Nanobody variants against a cyanobacterial HMA domain

The starting design is a nanobody that sits side-on against an HMA domain-containing protein from Cyanobacteriota, with its framework covering a helix and CDR3 reaching along the neighboring surface. All structures and binding outcomes here are computed by a model rather than measured.

Target: MSLQLKVPKLACAACVNTVTKAIRSVDTTAKVEADPKTKIVRIDTQREEAEIKAAIASVGYPAA

Starting nanobody: DVQLVESGGGLVQPGGSLRLSCAASGFTEGDRANGWFRQAPGKEREFIGATPANGDKAWYAYSEKGRFTISRDNSKNTLYLQMNSLRPEDTAVYYCAALRAANGHRGRGFYWGQGTLVTVSS

Predicted structure:
């Protein structure tokens, strides 16, 4: 399943790393591409969108 | 063991209010966020909002319209969902959830409570 989420707080490489780690904590096989310029995170995952949104919200980076 | 028990669901009229509670036990402090989800019959589970592990401000799903408020009482290890201006479309089983420690090759899953039914109907 391919997801595209806007993450307004995504500002730098450290933010990208934090969000990526959160997503991979719920799906170790997820492919994550995050761009701090556009604030867009693209995720290829087998988890539900609701679970991915919850995971990134739990580390302080809620998707819009 | 982590245990989550929801309560406070029931029948409520449109426009009414309801506060749900989630009693949590067995959590390792600081490791997990708690969130609220719901599932209406025949629909996918919907994320409502969550609090971060550090206990700061709650975050809500973008589609949430400002009618729901999440709060936490750490002295009681309890998460709350205050629902106002309820509509028939809010009828669902409401679940609290927490991200569990890694188990298996797929990564961390969620701990789910048993759910509490909220019915909004005249």
């Amino acid at each position: 399943m391919s997801l595209q989420l806007k993450v307004p707080k995504l500002a730098c490489a450290a933010c990208v790393n934090t969000v990526t780690k959160a997503i991979r904590s719920v799906d170790t096989t997820a492919k994550v591409e995050a761009d701090p310029k556009t604030k867009i995170v693209r995720i290829d995952t087998q988890r539900e969108e609701a679970e991915i949104k919850a995971a990134i919200a739990s580390v302080g980076y809620p998707a819009a | 063991d982590v245990q989550l028990v929801e309560s406070g669901g029931g029948l409520v009229q449109p426009g009414g209010s309801l506060r749900l509670s989630c009693a949590a036990s067995g959590f390792t402090e600081g490791d997990r966020a708690n969130g609220w989800f719901r599932q209406a019959p025949g629909k996918e589970r919907e994320f409502i909002g969550a609090t971060p592990a550090n206990g700061d401000k709650a975050w809500y799903a973008y589609s949430e319209k400002g009618r729901f408020t999440i709060s936490r009482d750490n002295s009681k290890n309890t998460l709350y969902l205050q629902m106002n201006s309820l509509r028939p479309e809010d009828t669902a089983v409401y679940y609290c959830a927490a991200l569990r420690a890694a188990n298996g090759h797929r990564g961390r899953g969620f701990y789910w409570g048993q759910g509490t039914l909220v019915t909004v109907s005249s």

Numbering is sequential along each chain, not by an antibody scheme. The binder's framework Phe37 and Phe47 together cover target Ala50, Lys53, Ala54 and Ala57, a helical face whose small alanines let aromatic rings come close. CDR2 Trp59 lies against target Ala57, Gly60 and Pro62, and framework Tyr62 meets target Ala64. CDR3 hydrogen-bonds through its backbone to target Ser25, Thr28 and Arg47. Each design is made from, and compared with, the best so far, which I call the template.

We begin in CDR3 with His105Leu, where the histidine's backbone hydrogen-bonds to target Thr28. Predicted affinity is essentially unchanged. Leucine keeps that bond, as one might expect of a contact that needs no particular side chain.

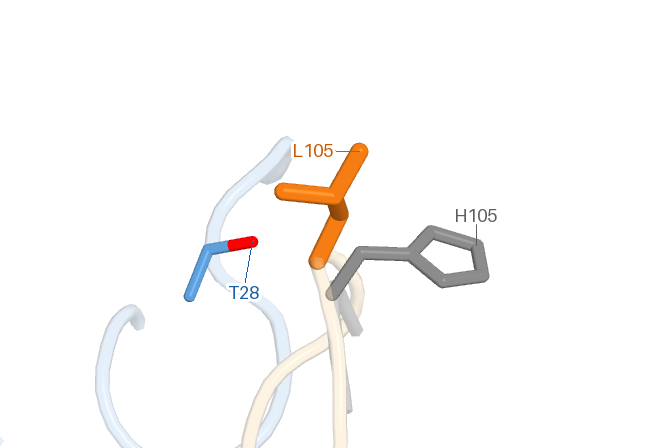
His105Leu beside target Thr28, with the old side chain gray, the new one orange and the target blue. Here and below, any dashes link polar atoms that lie close in one sampled model; the text goes by what most predictions agree on, which may be fewer bonds.

Gly107Trp puts a large ring on a CDR3 glycine that only grazes target Ser25, Val26, Thr28 and Arg47. By the score, the design is level with the template. The tryptophan rests on target Ser25 and Val26, and binder Phe110 gains Val26, but binder Arg106 loses its backbone bond to target Thr28. The gains and losses may cancel.

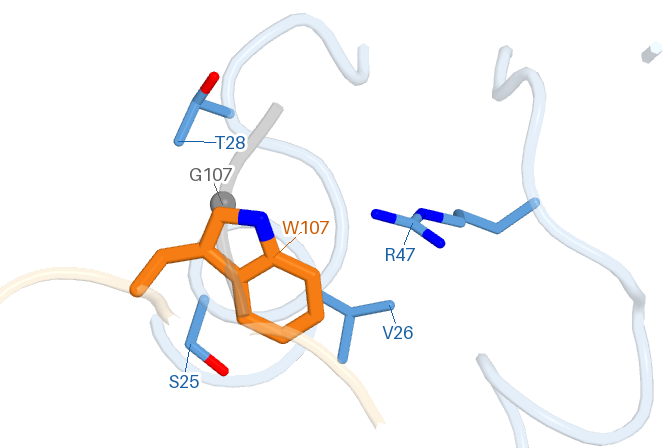
Gly107Trp with target Ser25, Val26, Thr28 and Arg47.

His105Ser returns to the histidine whose backbone bonds to target Thr28. This design is predicted to bind more tightly and becomes the template. The bond persists, and binder Arg106 comes off target Gln46. A small side chain may suit the loop's shape, though the contacts do not explain the gain.

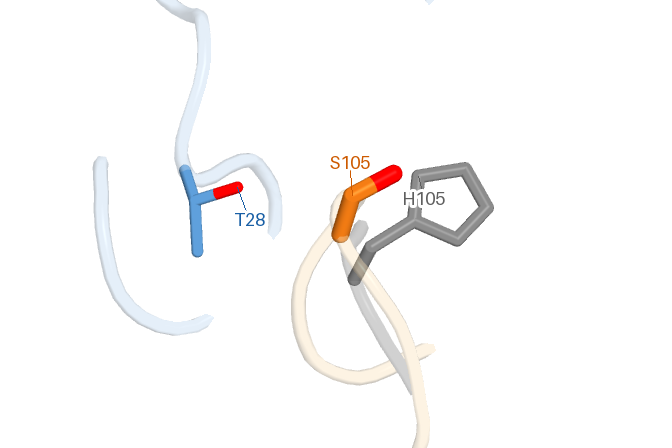
His105Ser beside target Thr28.

Phe110Lys replaces a CDR3 ring that lies against target Glu51. Predicted affinity decreases sharply, and the lysine cannot be placed reliably. Pairing a positive charge with the glutamate looks sensible on paper, but the broad aromatic surface probably matters more.

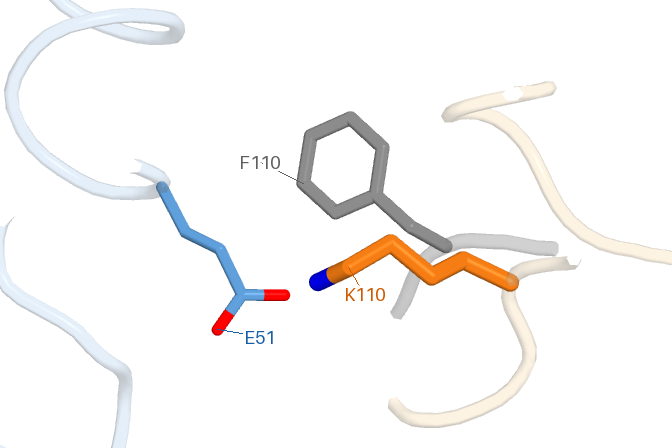
Phe110Lys near target Glu51, with the variant laid onto the earlier design's pose.

In CDR2, Pro52Arg changes a residue with no consistent target contact. The design is inferior by the score. There is no trustworthy pose for the arginine, so I can only suggest that the proline supports the shape of CDR2 or that a long charged chain fits poorly there.

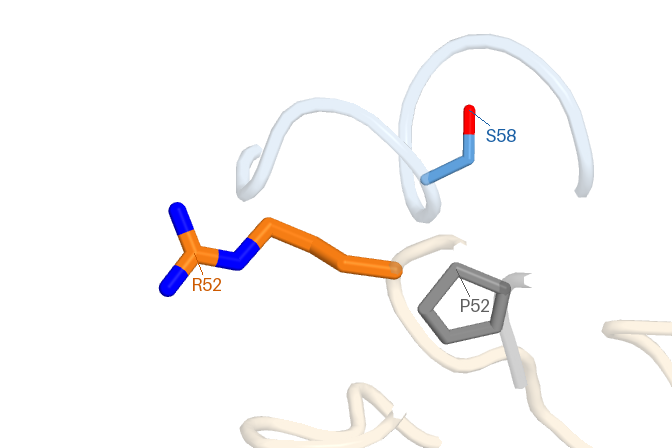
Pro52Arg with target Ser58.

Glu29Leu removes a charge in CDR1, again at a position without steady target contact. The swap is predicted to boost binding greatly and is carried forward. Leucine makes no steady contact either, yet the interface rearranges. Binder Ala50 now meets target Ser58, binder Leu99 meets target Ser25, and binder Gly109 pairs backbones with target Val26. The earlier backbone bonds from binder Arg106, Gly107 and Arg108 to target Thr28, Arg47 and Ser25, respectively, disappear. I infer an indirect effect, perhaps through how CDR1 supports CDR3.

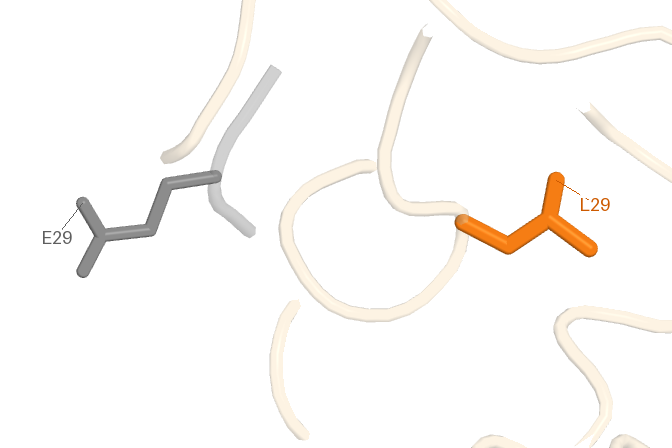
Glu29Leu, with the old binder laid onto the new pose and no target residue near enough to draw.

Arg106Thr replaces a CDR3 arginine that now sits near another positive charge, target Arg24. Predicted binding holds about steady. Threonine nestles against target Arg24 and Thr28, and the lack of benefit suggests that any repulsion was costing little.

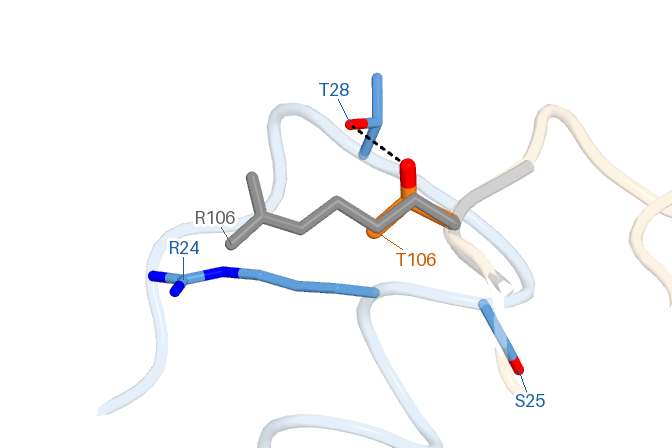
Arg106Thr with target Arg24, Ser25 and Thr28.

Ser105Asn enlarges the CDR3 serine, which just brushes target Ser25. The design is predicted to bind much more weakly. Asparagine finds no stable partner on the target, but losing so faint a contact hardly accounts for the drop. The loop's conformation may be sensitive to this side chain.

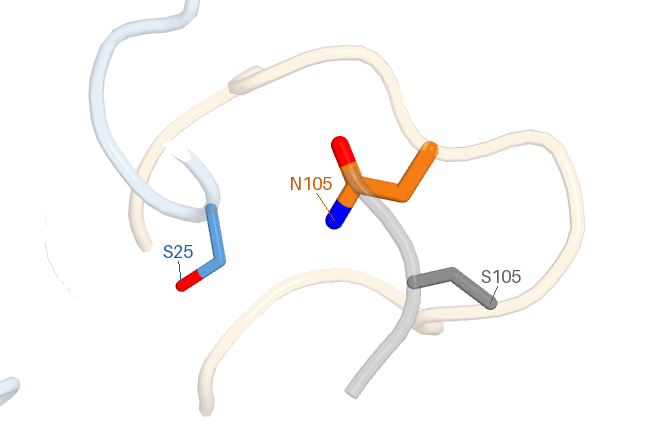
Ser105Asn near target Ser25, with the old binder laid onto the new pose.

With Gly107Asn, a side chain goes onto the glycine whose backbone now bonds to those of target Ser25 and Thr28. Predicted affinity decreases. Asparagine loses those bonds and only skims target Arg47. Binder Arg108 picks up target Ser25 and binder Phe110 picks up target Ala54, apparently without making up the difference.

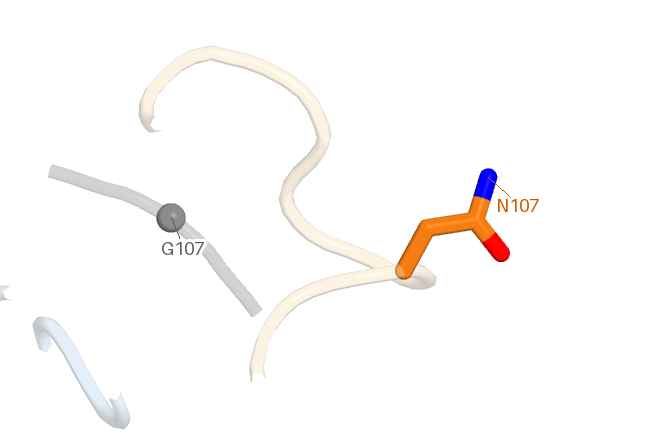
Gly107Asn, with the old binder laid onto the new pose and no target residue close enough to show.

Arg106Lys keeps the positive charge of the arginine near target Arg24 but changes its shape. The score barely distinguishes this design from the template. Lysine lies against target Thr28, and binder Gly107 adds a backbone bond to target Arg24, so an extra hydrogen bond need not mean a predicted gain.

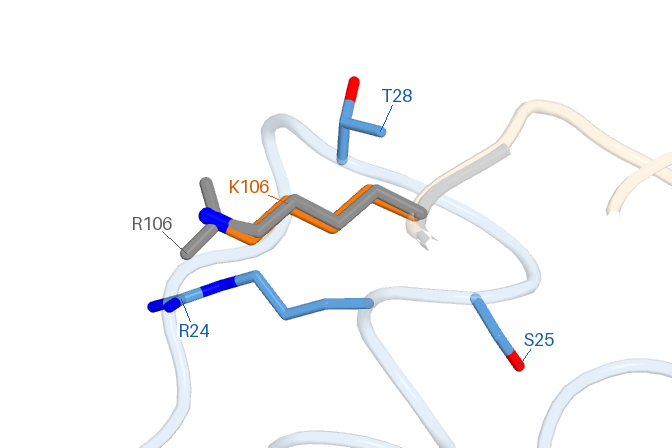
Arg106Lys with target Arg24, Ser25 and Thr28.

Gly107Arg puts a long, charged chain on the glycine that pairs with the backbone of target Ser25 and Thr28. The swap is predicted to diminish binding. Arginine holds no steady contact, and binder Phe110 trades target Val26 for Ala54. As with asparagine, the likely cost is backbone pairing lost without enough in return.

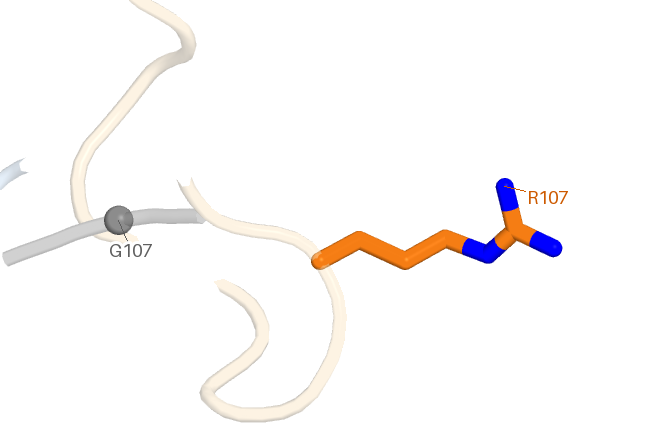
Gly107Arg, with the old binder laid onto the new pose and no target residue within drawing range.

Gly109Ala adds just a methyl group where the CDR3 backbone bonds to that of target Val26. The design is far inferior by the score. Alanine touches Val26, but the hydrogen bond is gone. Binder Leu99 also leaves target Ser25 and Val26, and binder Trp59 leaves target Ser58. The loop probably needs glycine's small size or backbone freedom to approach this closely.

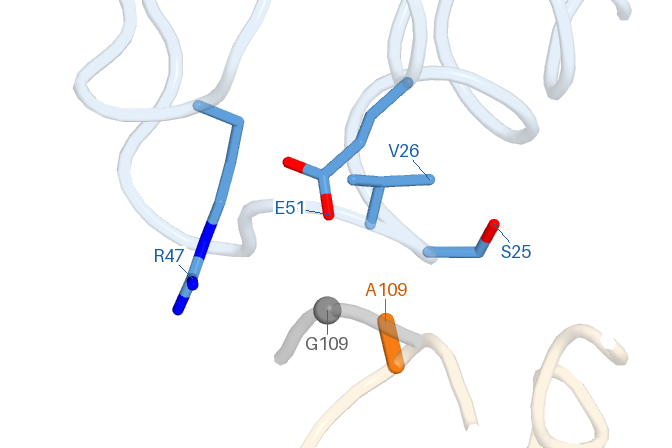
Gly109Ala among target Ser25, Val26, Arg47 and Glu51.

Next door in CDR3, Arg108Ser replaces an arginine lying near the like charge of target Arg47. Predicted affinity increases, and this design becomes the template. Serine hydrogen-bonds to Arg47, while binder Gly107 gains backbone bonds to target Arg24 and Asp27. Exchanging a repulsion for a small polar partner plausibly lets the loop settle against the target.

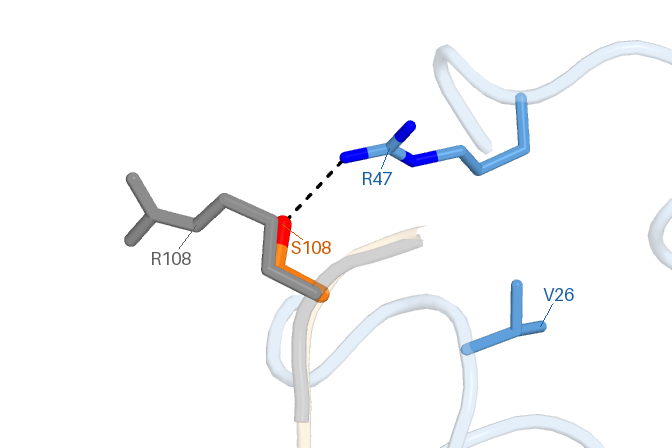
Arg108Ser with target Val26 and Arg47.

Ala50Gln lengthens the binder's CDR2 alanine, which rests against target Ser58. Much weaker binding is predicted. Glutamine reaches both Ala54 and Ser58 on the target, but over in CDR3, Arg106 and Gly107 lose their respective bonds to target Thr28 and Arg24. Although binder Ser108 gains a bond to target Val26, the added bulk seems to disturb how the nanobody sits.

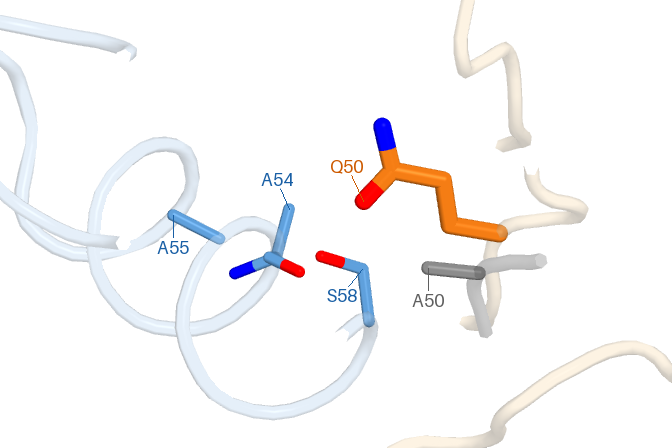
Ala50Gln against target Ala54, Ala55 and Ser58.

Leu99Lys brings a charge to the CDR3 position covering target Ser25 and Val26. The swap is predicted to diminish binding severely. Lysine still touches Val26 and hydrogen-bonds to Ser25, but binder Arg106 and Gly107 again lose their bonds to target Thr28 and Arg24. The new bond probably cannot repay the cost of partly withdrawing a charge from water.

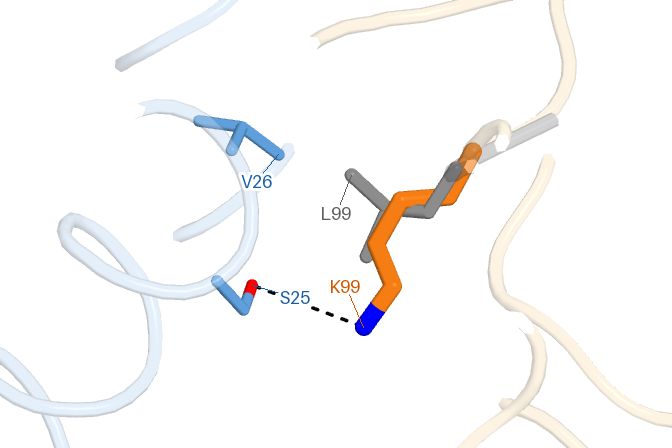
Leu99Lys beside target Ser25 and Val26.

Arg106Ser shortens the arginine, which in this template leans on target Arg24 and bonds to the backbone of target Thr28. Predicted affinity stays about the same. Serine only grazes target Arg24, Ser25 and Thr28. Together with threonine and lysine, it suggests that this side chain contributes little on balance.

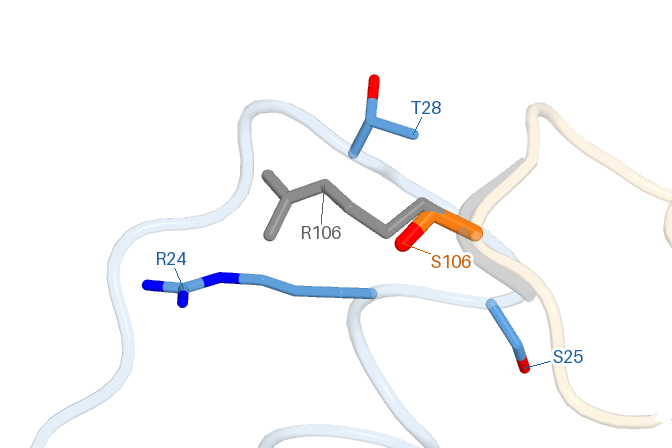
Arg106Ser with target Arg24, Ser25 and Thr28.

Gly109Thr places a branched side chain on the glycine that pairs backbones with target Val26. Predicted affinity decreases steeply. Threonine makes only glancing contact with target Val26, Arg47 and Glu51, while binder Ala50 and Leu99 lose their packing. This echoes alanine and supports the idea that a side chain here unseats the loop.

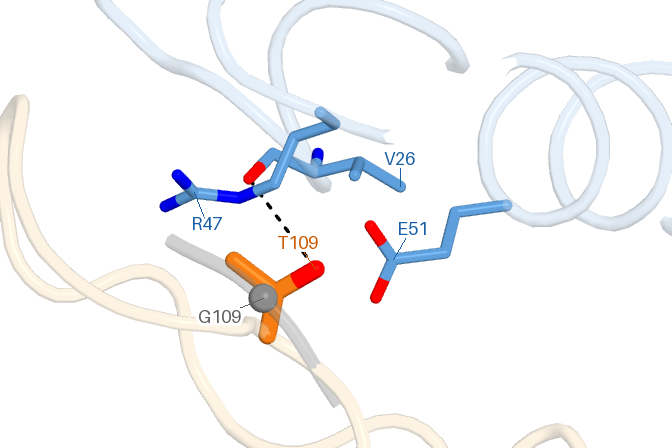
Gly109Thr among target Val26, Arg47 and Glu51.

Gly107Lys changes the glycine now bonded to the backbone of target Arg24, Asp27 and Thr28. The design is comparable to the template by the score. Lysine gives up those bonds and merely brushes target Ser25, while binder Gly109 gains a backbone bond to that serine. The loop may have found a compensating arrangement, but the contacts do not show why lysine is tolerated here when arginine is not in the previous template.

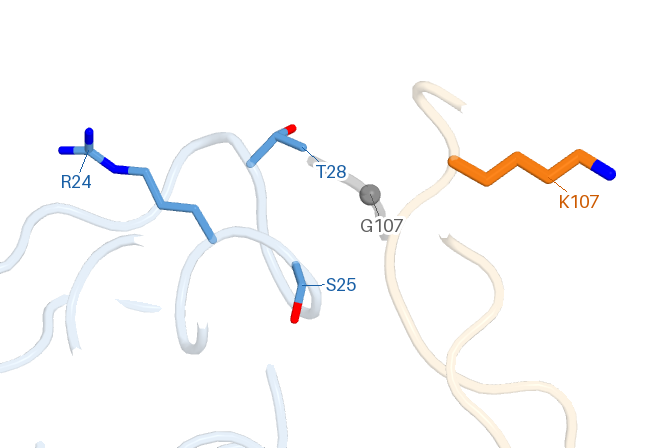
Gly107Lys with target Arg24, Ser25 and Thr28.

The best design overall is Glu29Leu/His105Ser/Arg108Ser. It is predicted to bind far more tightly than the start, and its interface is modelled with confidence.

Final nanobody: DVQLVESGGGLVQPGGSLRLSCAASGFTLGDRANGWFRQAPGKEREFIGATPANGDKAWYAYSEKGRFTISRDNSKNTLYLQMNSLRPEDTAVYYCAALRAANGSRGSGFYWGQGTLVTVSS

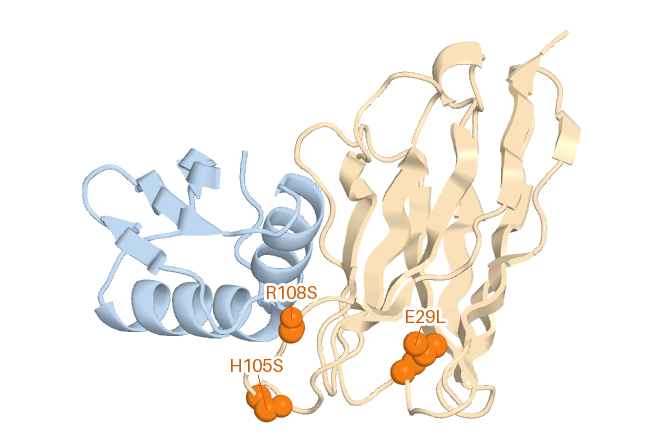
The final complex, with the target pale blue, the binder pale orange and the side chains of Glu29Leu/His105Ser/Arg108Ser as orange spheres.

For this target, the predictions favor an aromatic face against the alanine-rich helix and the loop after it, supplied by binder Phe37, Phe47, Trp59 and Tyr62. Binder Trp112 adds packing against target Glu51, and binder Arg45 forms a salt bridge with target Glu48. None of these is swapped, so their roles rest on the modelled structure. Among the positions tested, the predictions favor a small residue at binder position 50, facing target Ser58, and hydrophobic Leu99 and Phe110 around target Val26. Glutamine at the first, or lysine at either of the others, carries a large predicted penalty.

Along target Arg24 to Thr28, the favored binder works largely through its CDR3 backbone. That means glycine at 109, serine at 105, and a small hydrogen-bonding residue at 108 in place of a positive charge beside target Arg47. Binder position 106 accepts every side chain tried, while at 107 nothing tried surpasses glycine. Away from the interface, leucine is strongly preferred to glutamate at binder position 29. Within the loop, the predictions argue most strongly against asparagine at 105 and against adding even a small side chain at 109.